The target was a bacterial DUF4286 domain-containing protein.

Target sequence: MVIYQVLCTVPRAIEDEWRLWMLREHIRDVMNTEMFEHVMVARVLKPADDAHVRYCIQYYAPTLEHYEQYRKDFAPVLQAAHNAKYGGTISIERTVMVTDDAEHVERTERQR

Starting minibinder sequence: PIYRAIITADGEVLEVEVIAVGYLEEDEDGRRVFKRVGDEEEARALLSRPSRDYAQRLLRALQ

The predicted pose of the binder on its target:
Amino acid sequence: MVIYQVLCTVPRAIEDEWRLWMLREHIRDVMNTEMFEHVMVARVLKPADDAHVRYCIQYYAPTLEHYEQYRKDFAPVLQAAHNAKYGGTISIERTVMVTDDAEHVERTERQR
Amino acid sequence: PIYRAIITADGEVLEVEVIAVGYLEEDEDGRRVFKRVGDEEEARALLSRPSRDYAQRLLRALQ
């Protein structure tokens, strides 16, 4: 499994409008490429900043090949859509992680 | 609420609150449509893998 992590640094003054647009339109458009099985959206609590808030979006791809196809065929258009609205205002860090799910499941289940 | 730890590319640990989870669902016509999860129990089931452990995995596409 591959996790495509997008960390957005958002000015607090536009947080609500950006979050609504992301949840209603942009994340849906990314998911509709069918390269990812599911998505998690999280608001960063710590560390905190007075002027900005960070959001972490994790898109979950079945394989590295699915992520690479997304990056090649879909990412340019979808990133341009975000940049058309928020370019120069919101900074973005993108990270790709390959995971071993069997180890995570065993650790979680044993705490019961 | 659902809380997690995530790691940045620089190795910073962030404490986060999950505000939304979604997935692709196949409709009657075989089309896949995006659906947001409506309750916490369903969200936890979809997120069965703890996010804080995966950050110790390989970072590939940044190379």

Every structure and effect reported here rests on computational prediction rather than measurement.

For the Arg57Met variant, we expected binding on par with the starting design's. This binder loop residue kept its contact with target Thr99 and traded Val98 for Ile3 and Met97. The more hydrophobic contacts brought no clear advantage, so the starting sequence remained the working design.

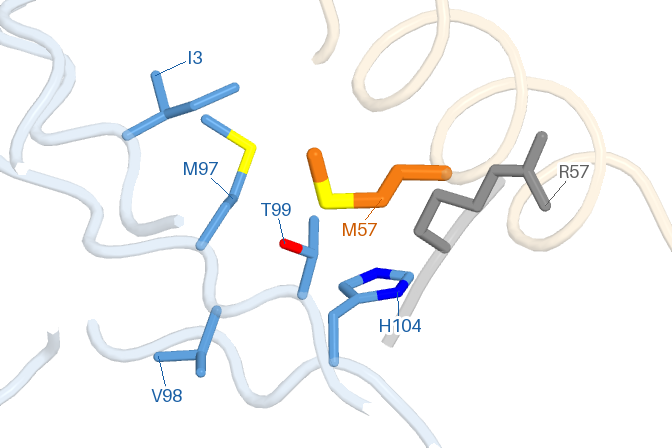
Arg57Met (old side chain gray, new orange) with target Ile3, Met97, Val98 and Thr99 (blue), the old binder overlaid on the new pose. These views use one predicted model apiece and draw its polar contacts as dashes; the text counts only contacts that most of the models share.

Glu17Ile/Leu46Phe/Ser51Pro/Asp53Glu made no appreciable predicted difference. Binder Ile17 kept its backbone hydrogen bond to target Arg43 and added packing there, while Phe46, like leucine, lay against target His38. Binder Pro51 reached target Met1, but position 53 lost target His104. Gains and losses may have cancelled, and nothing was kept.

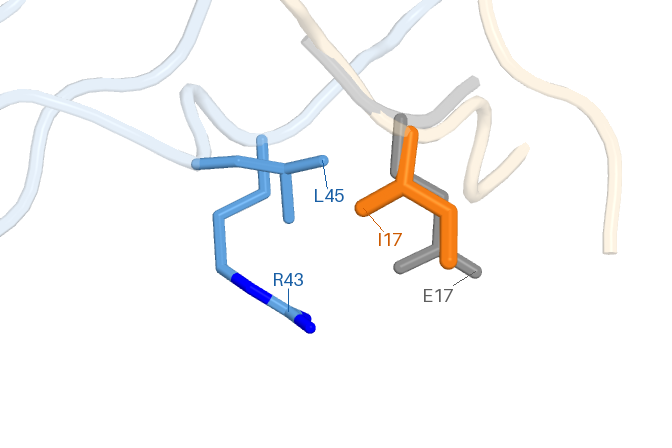
Glu17Ile beside target Arg43 and Leu45.

Ala9Gly/Glu12Asp/Glu15Gln/Ala20Glu greatly weakened the modelled interaction and was discarded. Previously, binder Ala9 had touched target Glu93, Glu12 had formed a salt bridge with target Arg54, and Glu15 and Ala20 had paired with the target's backbone. The variant could not be placed reliably, so its contacts offered no explanation. A charge at position 20, against hydrophobic target Val41, was one plausible cost.

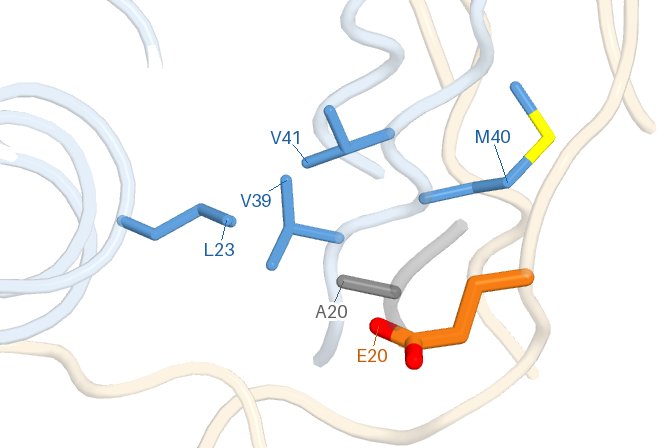
Ala20Glu overlaid on the earlier pose, with target Leu23, Val39, Met40 and Val41.

Predicted binding with Arg60Leu held. The binder's arginine had only grazed target Val96, and leucine found no lasting partner, so there was apparently little to lose. The working design stayed unchanged.

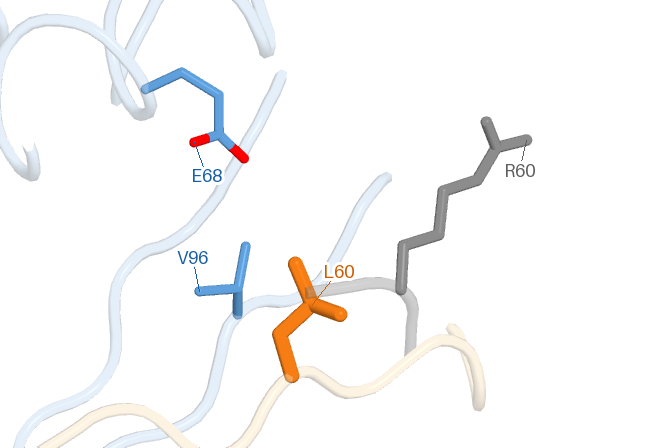
Arg60Leu with target Glu68 and Val96, the old binder overlaid on the new pose.

For Ala20Met, we expected stronger binding than the working design's. Position 20 lay in the binder's second strand, which paired edge to edge with a target strand. Methionine preserved alanine's backbone bond and packing with target Val41 and extended to Leu23 and Ile27 on a target helix. Its long, flexible side chain probably covered hydrophobic surface beyond alanine's reach. This became the working design.

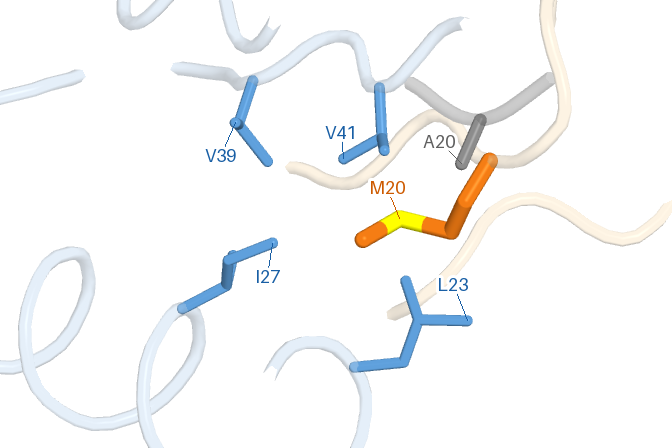
Ala20Met among target Leu23, Ile27, Val39 and Val41.

The prediction for Thr8Tyr/Glu12Gln/Gly22Tyr/Arg49Met was far worse. Binder position 8 lost its packing with target Leu7, and neutral Gln12 could not keep the salt bridge to target Arg54. Binder Tyr22 retained glycine's backbone bond to target Val39 and added packing, while position 49 hardly engaged either way. Contacts along the binder's first strand also rearranged. No single mutation could be blamed, and all were dropped.

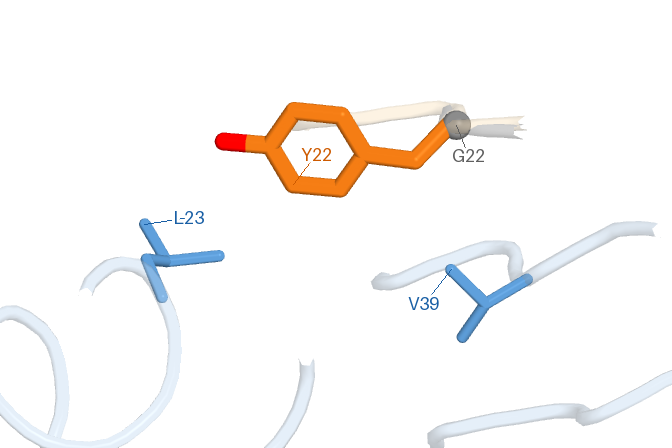
Gly22Tyr beside target Leu23 and Val39.

Ile6Val left the computed interaction essentially alone and was not kept. Both branched side chains, on the binder's first strand, rested against target Cys56, suggesting that isoleucine's extra carbon was dispensable.

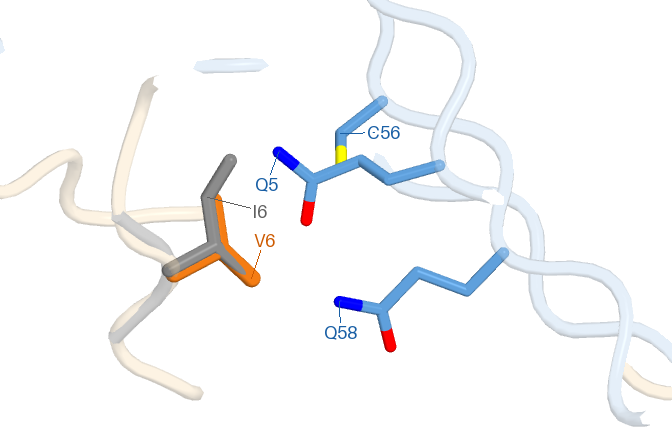
Ile6Val with target Gln5, Cys56 and Gln58.

Modelled binding with Ile7Asn/Glu17Lys/Val18Phe/Leu24Tyr worsened sharply. Binder Leu24 had touched target Met31 and Glu34 and made a backbone bond to Glu37. Tyrosine kept only Met31 of these, and hydrogen-bonded to target Asn32. Binder position 7 lost its bond to target Gln5, while positions 17 and 18 kept their partners. The binder shifted, perhaps because the end of its strand pairing had loosened, and the variant was rejected.

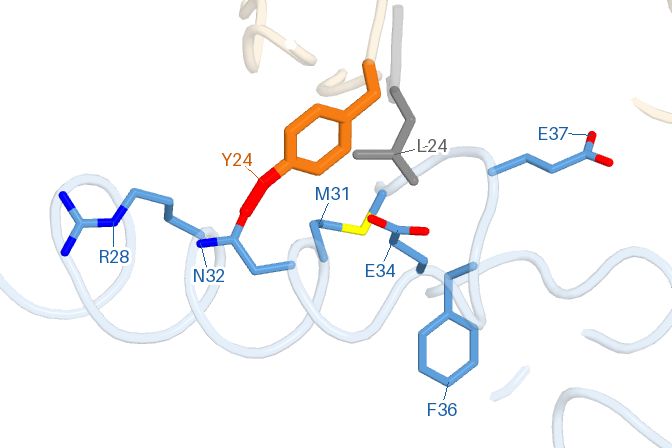
Leu24Tyr with target Met31, Asn32, Glu34 and Glu37.

For Leu58His, we expected binding comparable to the working design's. Leucine, in the binder's fourth strand, had made no persistent contact, and histidine merely brushed target Val98. The working design was retained.

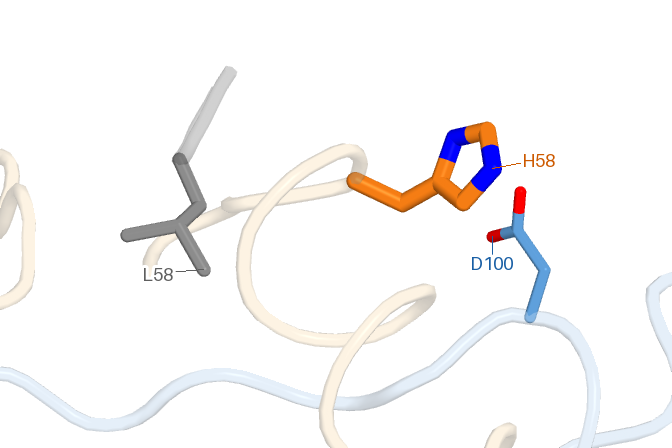
Leu58His with target Asp100, the old binder overlaid on the new pose.

The computed verdict on Tyr3Ala/Ile19Trp/Met20Phe/Gly22Tyr was far worse. The variant removed the binder ring that had lain on target Leu45 and put three aromatics into the strand beside target Val39 and Val41. Crowding was plausible, but no dependable complex emerged to show it. The set was discarded.

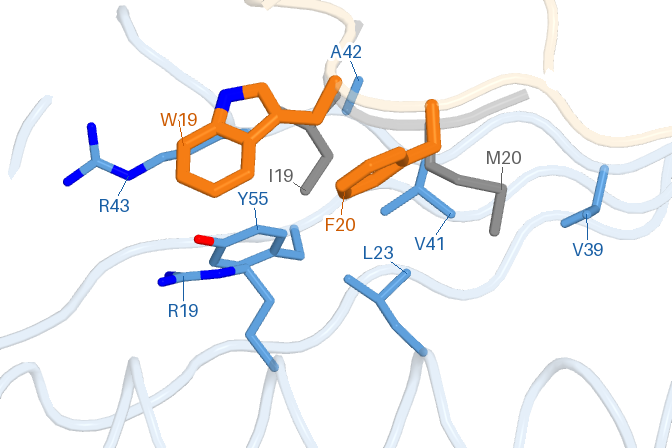
Ile19Trp/Met20Phe with target Arg19, Leu23, Val39, Val41 and Tyr55.

Ile7Thr/Leu14Met/Glu15Ile/Leu46Phe left the predicted interaction about where it was. Binder Thr7 and Ile15 preserved hydrogen bonds made through their backbones, which can survive a change of side chain. Binder Met14 kept target Leu7 and Val44 but lost Pro47 and Arg54, and binder Phe46 still met target His38. None was carried forward.

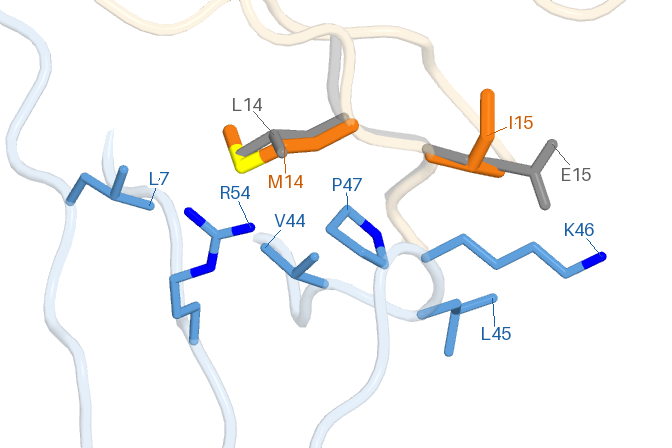
Leu14Met/Glu15Ile with target Leu7, Val44, Leu45 and Lys46.

Predicted binding with Phe34Tyr/Pro50Leu/Arg57Pro improved. Binder Tyr34 kept target Arg28 and Met31 but lost Val39. Two previously unengaged binder positions found partners: Leu50, in the helix, met target His38 and Tyr60, and Pro57 met target Asp100. Binder Arg32 also gained a salt bridge to target Glu37, although hydrogen bonds to target Gln5 and Glu93 disappeared. Leucine generally suits helices and aromatic neighbours, but its share was not isolated. All three entered the working design.

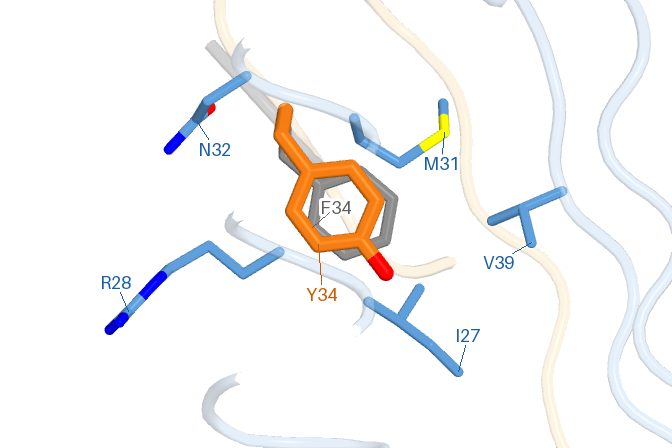
Phe34Tyr with target Ile27, Arg28, Met31 and Val39.

For Asp10Ser, we expected binding level with the working design's. Serine removed a negative charge from a binder loop near target Glu93 and made no stable contact itself. The like-charge pairing apparently cost little, and aspartate stayed.

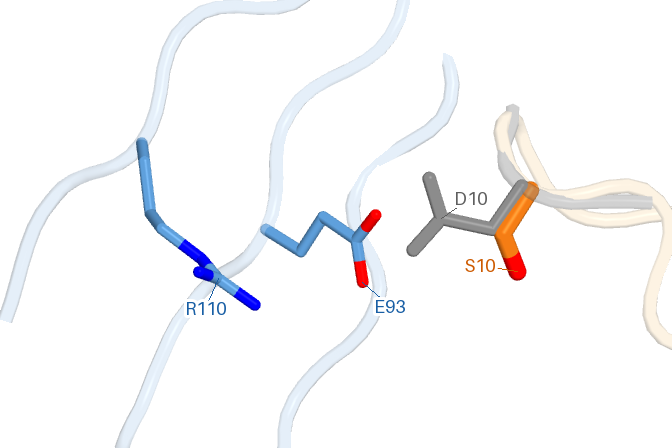
Asp10Ser with target Glu93 and Arg110.

Thr8Ser/Leu14Arg/Ile19Leu/Leu24Arg drew a far worse prediction. Binder Arg14 lost target Leu7 and brought positive charge near target Arg54. Binder Leu19 kept its backbone bond but stopped packing against target Arg19 and Val41, touching Arg43 instead. Position 8 had little contact to lose. Although binder Arg24 gained a salt bridge to target Glu34, the binder moved and lost the one to target Arg54. Repulsion and poorer packing may both have contributed, and the set was dropped.

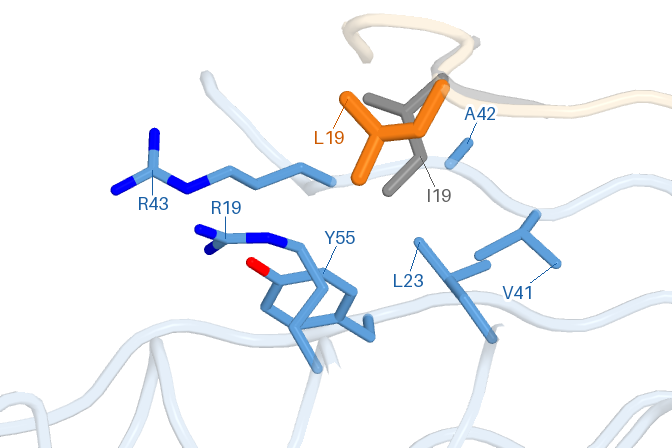
Ile19Leu with target Arg19, Val41, Arg43 and Tyr55.

Gln63Arg left the modelled interaction much the same. Neither side chain at the binder's C terminus engaged the target consistently, and the working design stood.

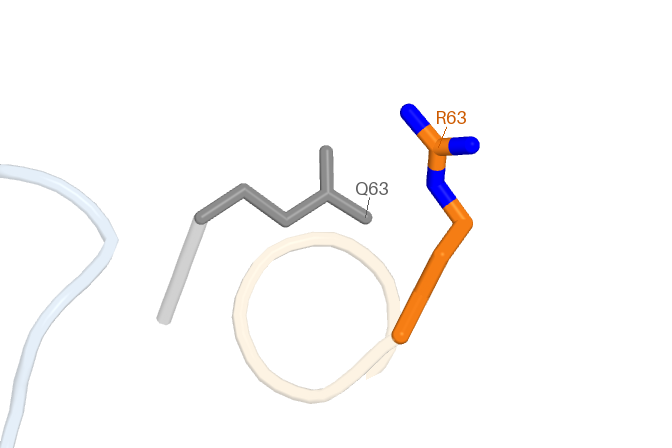
Gln63Arg, the old binder overlaid on the new pose, with no target residue near enough to draw.

Computed binding with Tyr34Met worsened. In the binder's third strand, methionine kept target Met31 but exchanged Arg28 for Ile27, and the binder shifted. Both phenylalanine and tyrosine had lain against target Arg28, suggesting that a flat ring suited this helix surface better than a flexible chain. Tyrosine stayed.

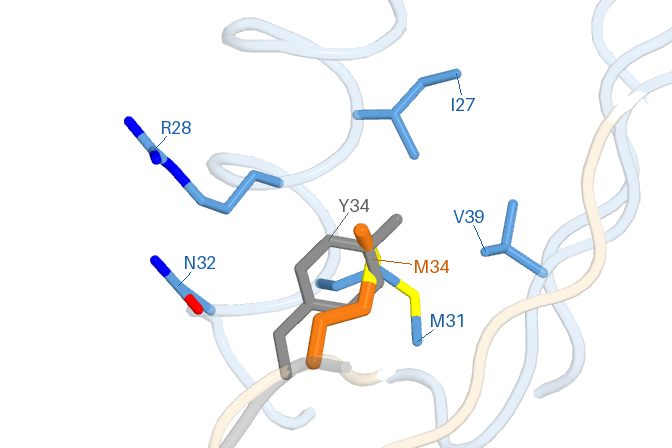
Tyr34Met with target Ile27, Arg28 and Met31.

For Ile19Thr, we expected much weaker binding than the working design's. Binder Ile19 had nestled among target Arg19, Val41 and Tyr55. Smaller, polar threonine kept the backbone pairing and added a hydrogen bond to target Val41's backbone, but lost that packing as the binder moved. The extra bond apparently could not replace hydrophobic contact, so isoleucine was retained.

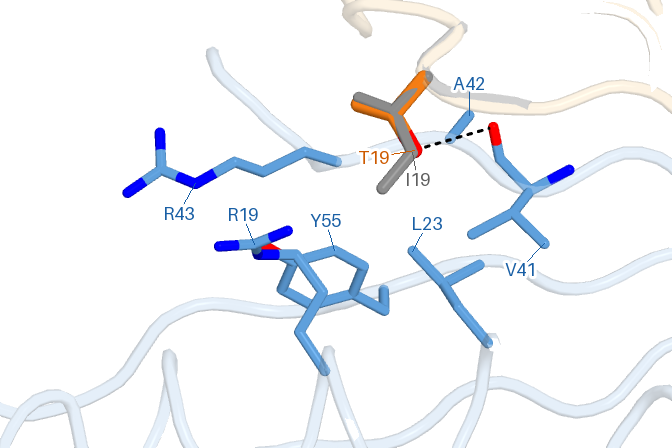
Ile19Thr with target Arg19, Val41 and Tyr55.

The prediction for Ser51Asp/Leu58His/Leu62Ala/Gln63Arg was better, and all four were kept. Binder position 58 exchanged contacts with target Thr99 and Glu106 for a backbone bond to target Val98, plus packing and a hydrogen bond with target His104. Binder position 62 lost target Glu106, while positions 51 and 63 remained unengaged. Histidine's polar ring offered a tempting explanation, but Leu58His alone had been neutral in an earlier design, so any benefit probably depended on other mutations.

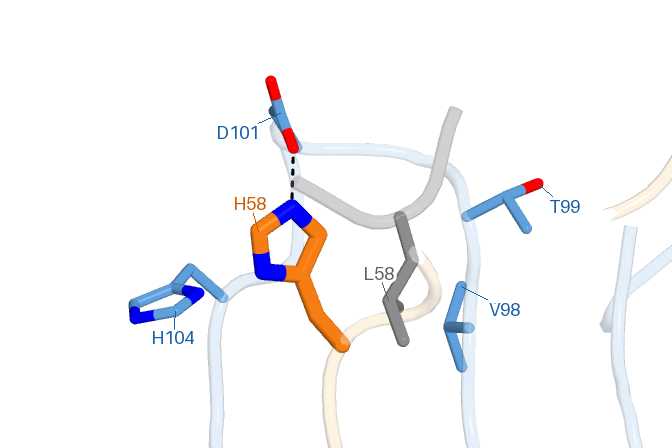
Leu58His with target Val98, Thr99 and His104, the old binder overlaid on the new pose.

That variant was the best overall, with predicted binding far better than the starting design's.

Final sequence: PIYRAIITADGEVLEVEVIMVGYLEEDEDGRRVYKRVGDEEEARALLSRLDRDYAQPHLRAAR

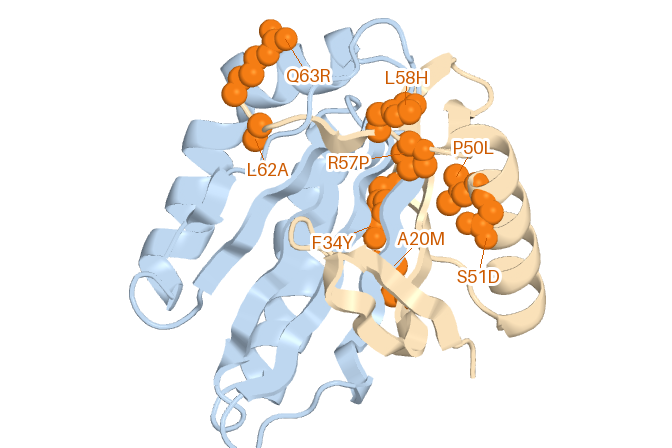
The final complex, with the target pale blue, the binder pale orange and side chains that differ from the start as orange spheres.

The predictions favored a binder whose second strand, from position 15 to 24, paired with the target's backbone between Glu37 and Lys46, supported by well-fitted hydrophobic side chains. Single mutations made the clearest case for three binder positions: isoleucine at 19 against target Val41 and Tyr55, methionine at 20 reaching target Leu23, and an aromatic ring at 34 against target Arg28 and Met31.

Grouped mutations gave less certain support to a hydrophobic residue at binder position 14, Glu12 opposite target Arg54, Leu24 beside target Met31, Leu50 against target His38 and Tyr60, and His58 near target His104. The predictions disfavored a small polar residue at binder position 19 and loss of the ring at 34. More tentatively, they argued against positive charge at 14, negative charge at 20, and bulky aromatics at 19, 20, 22 or 24.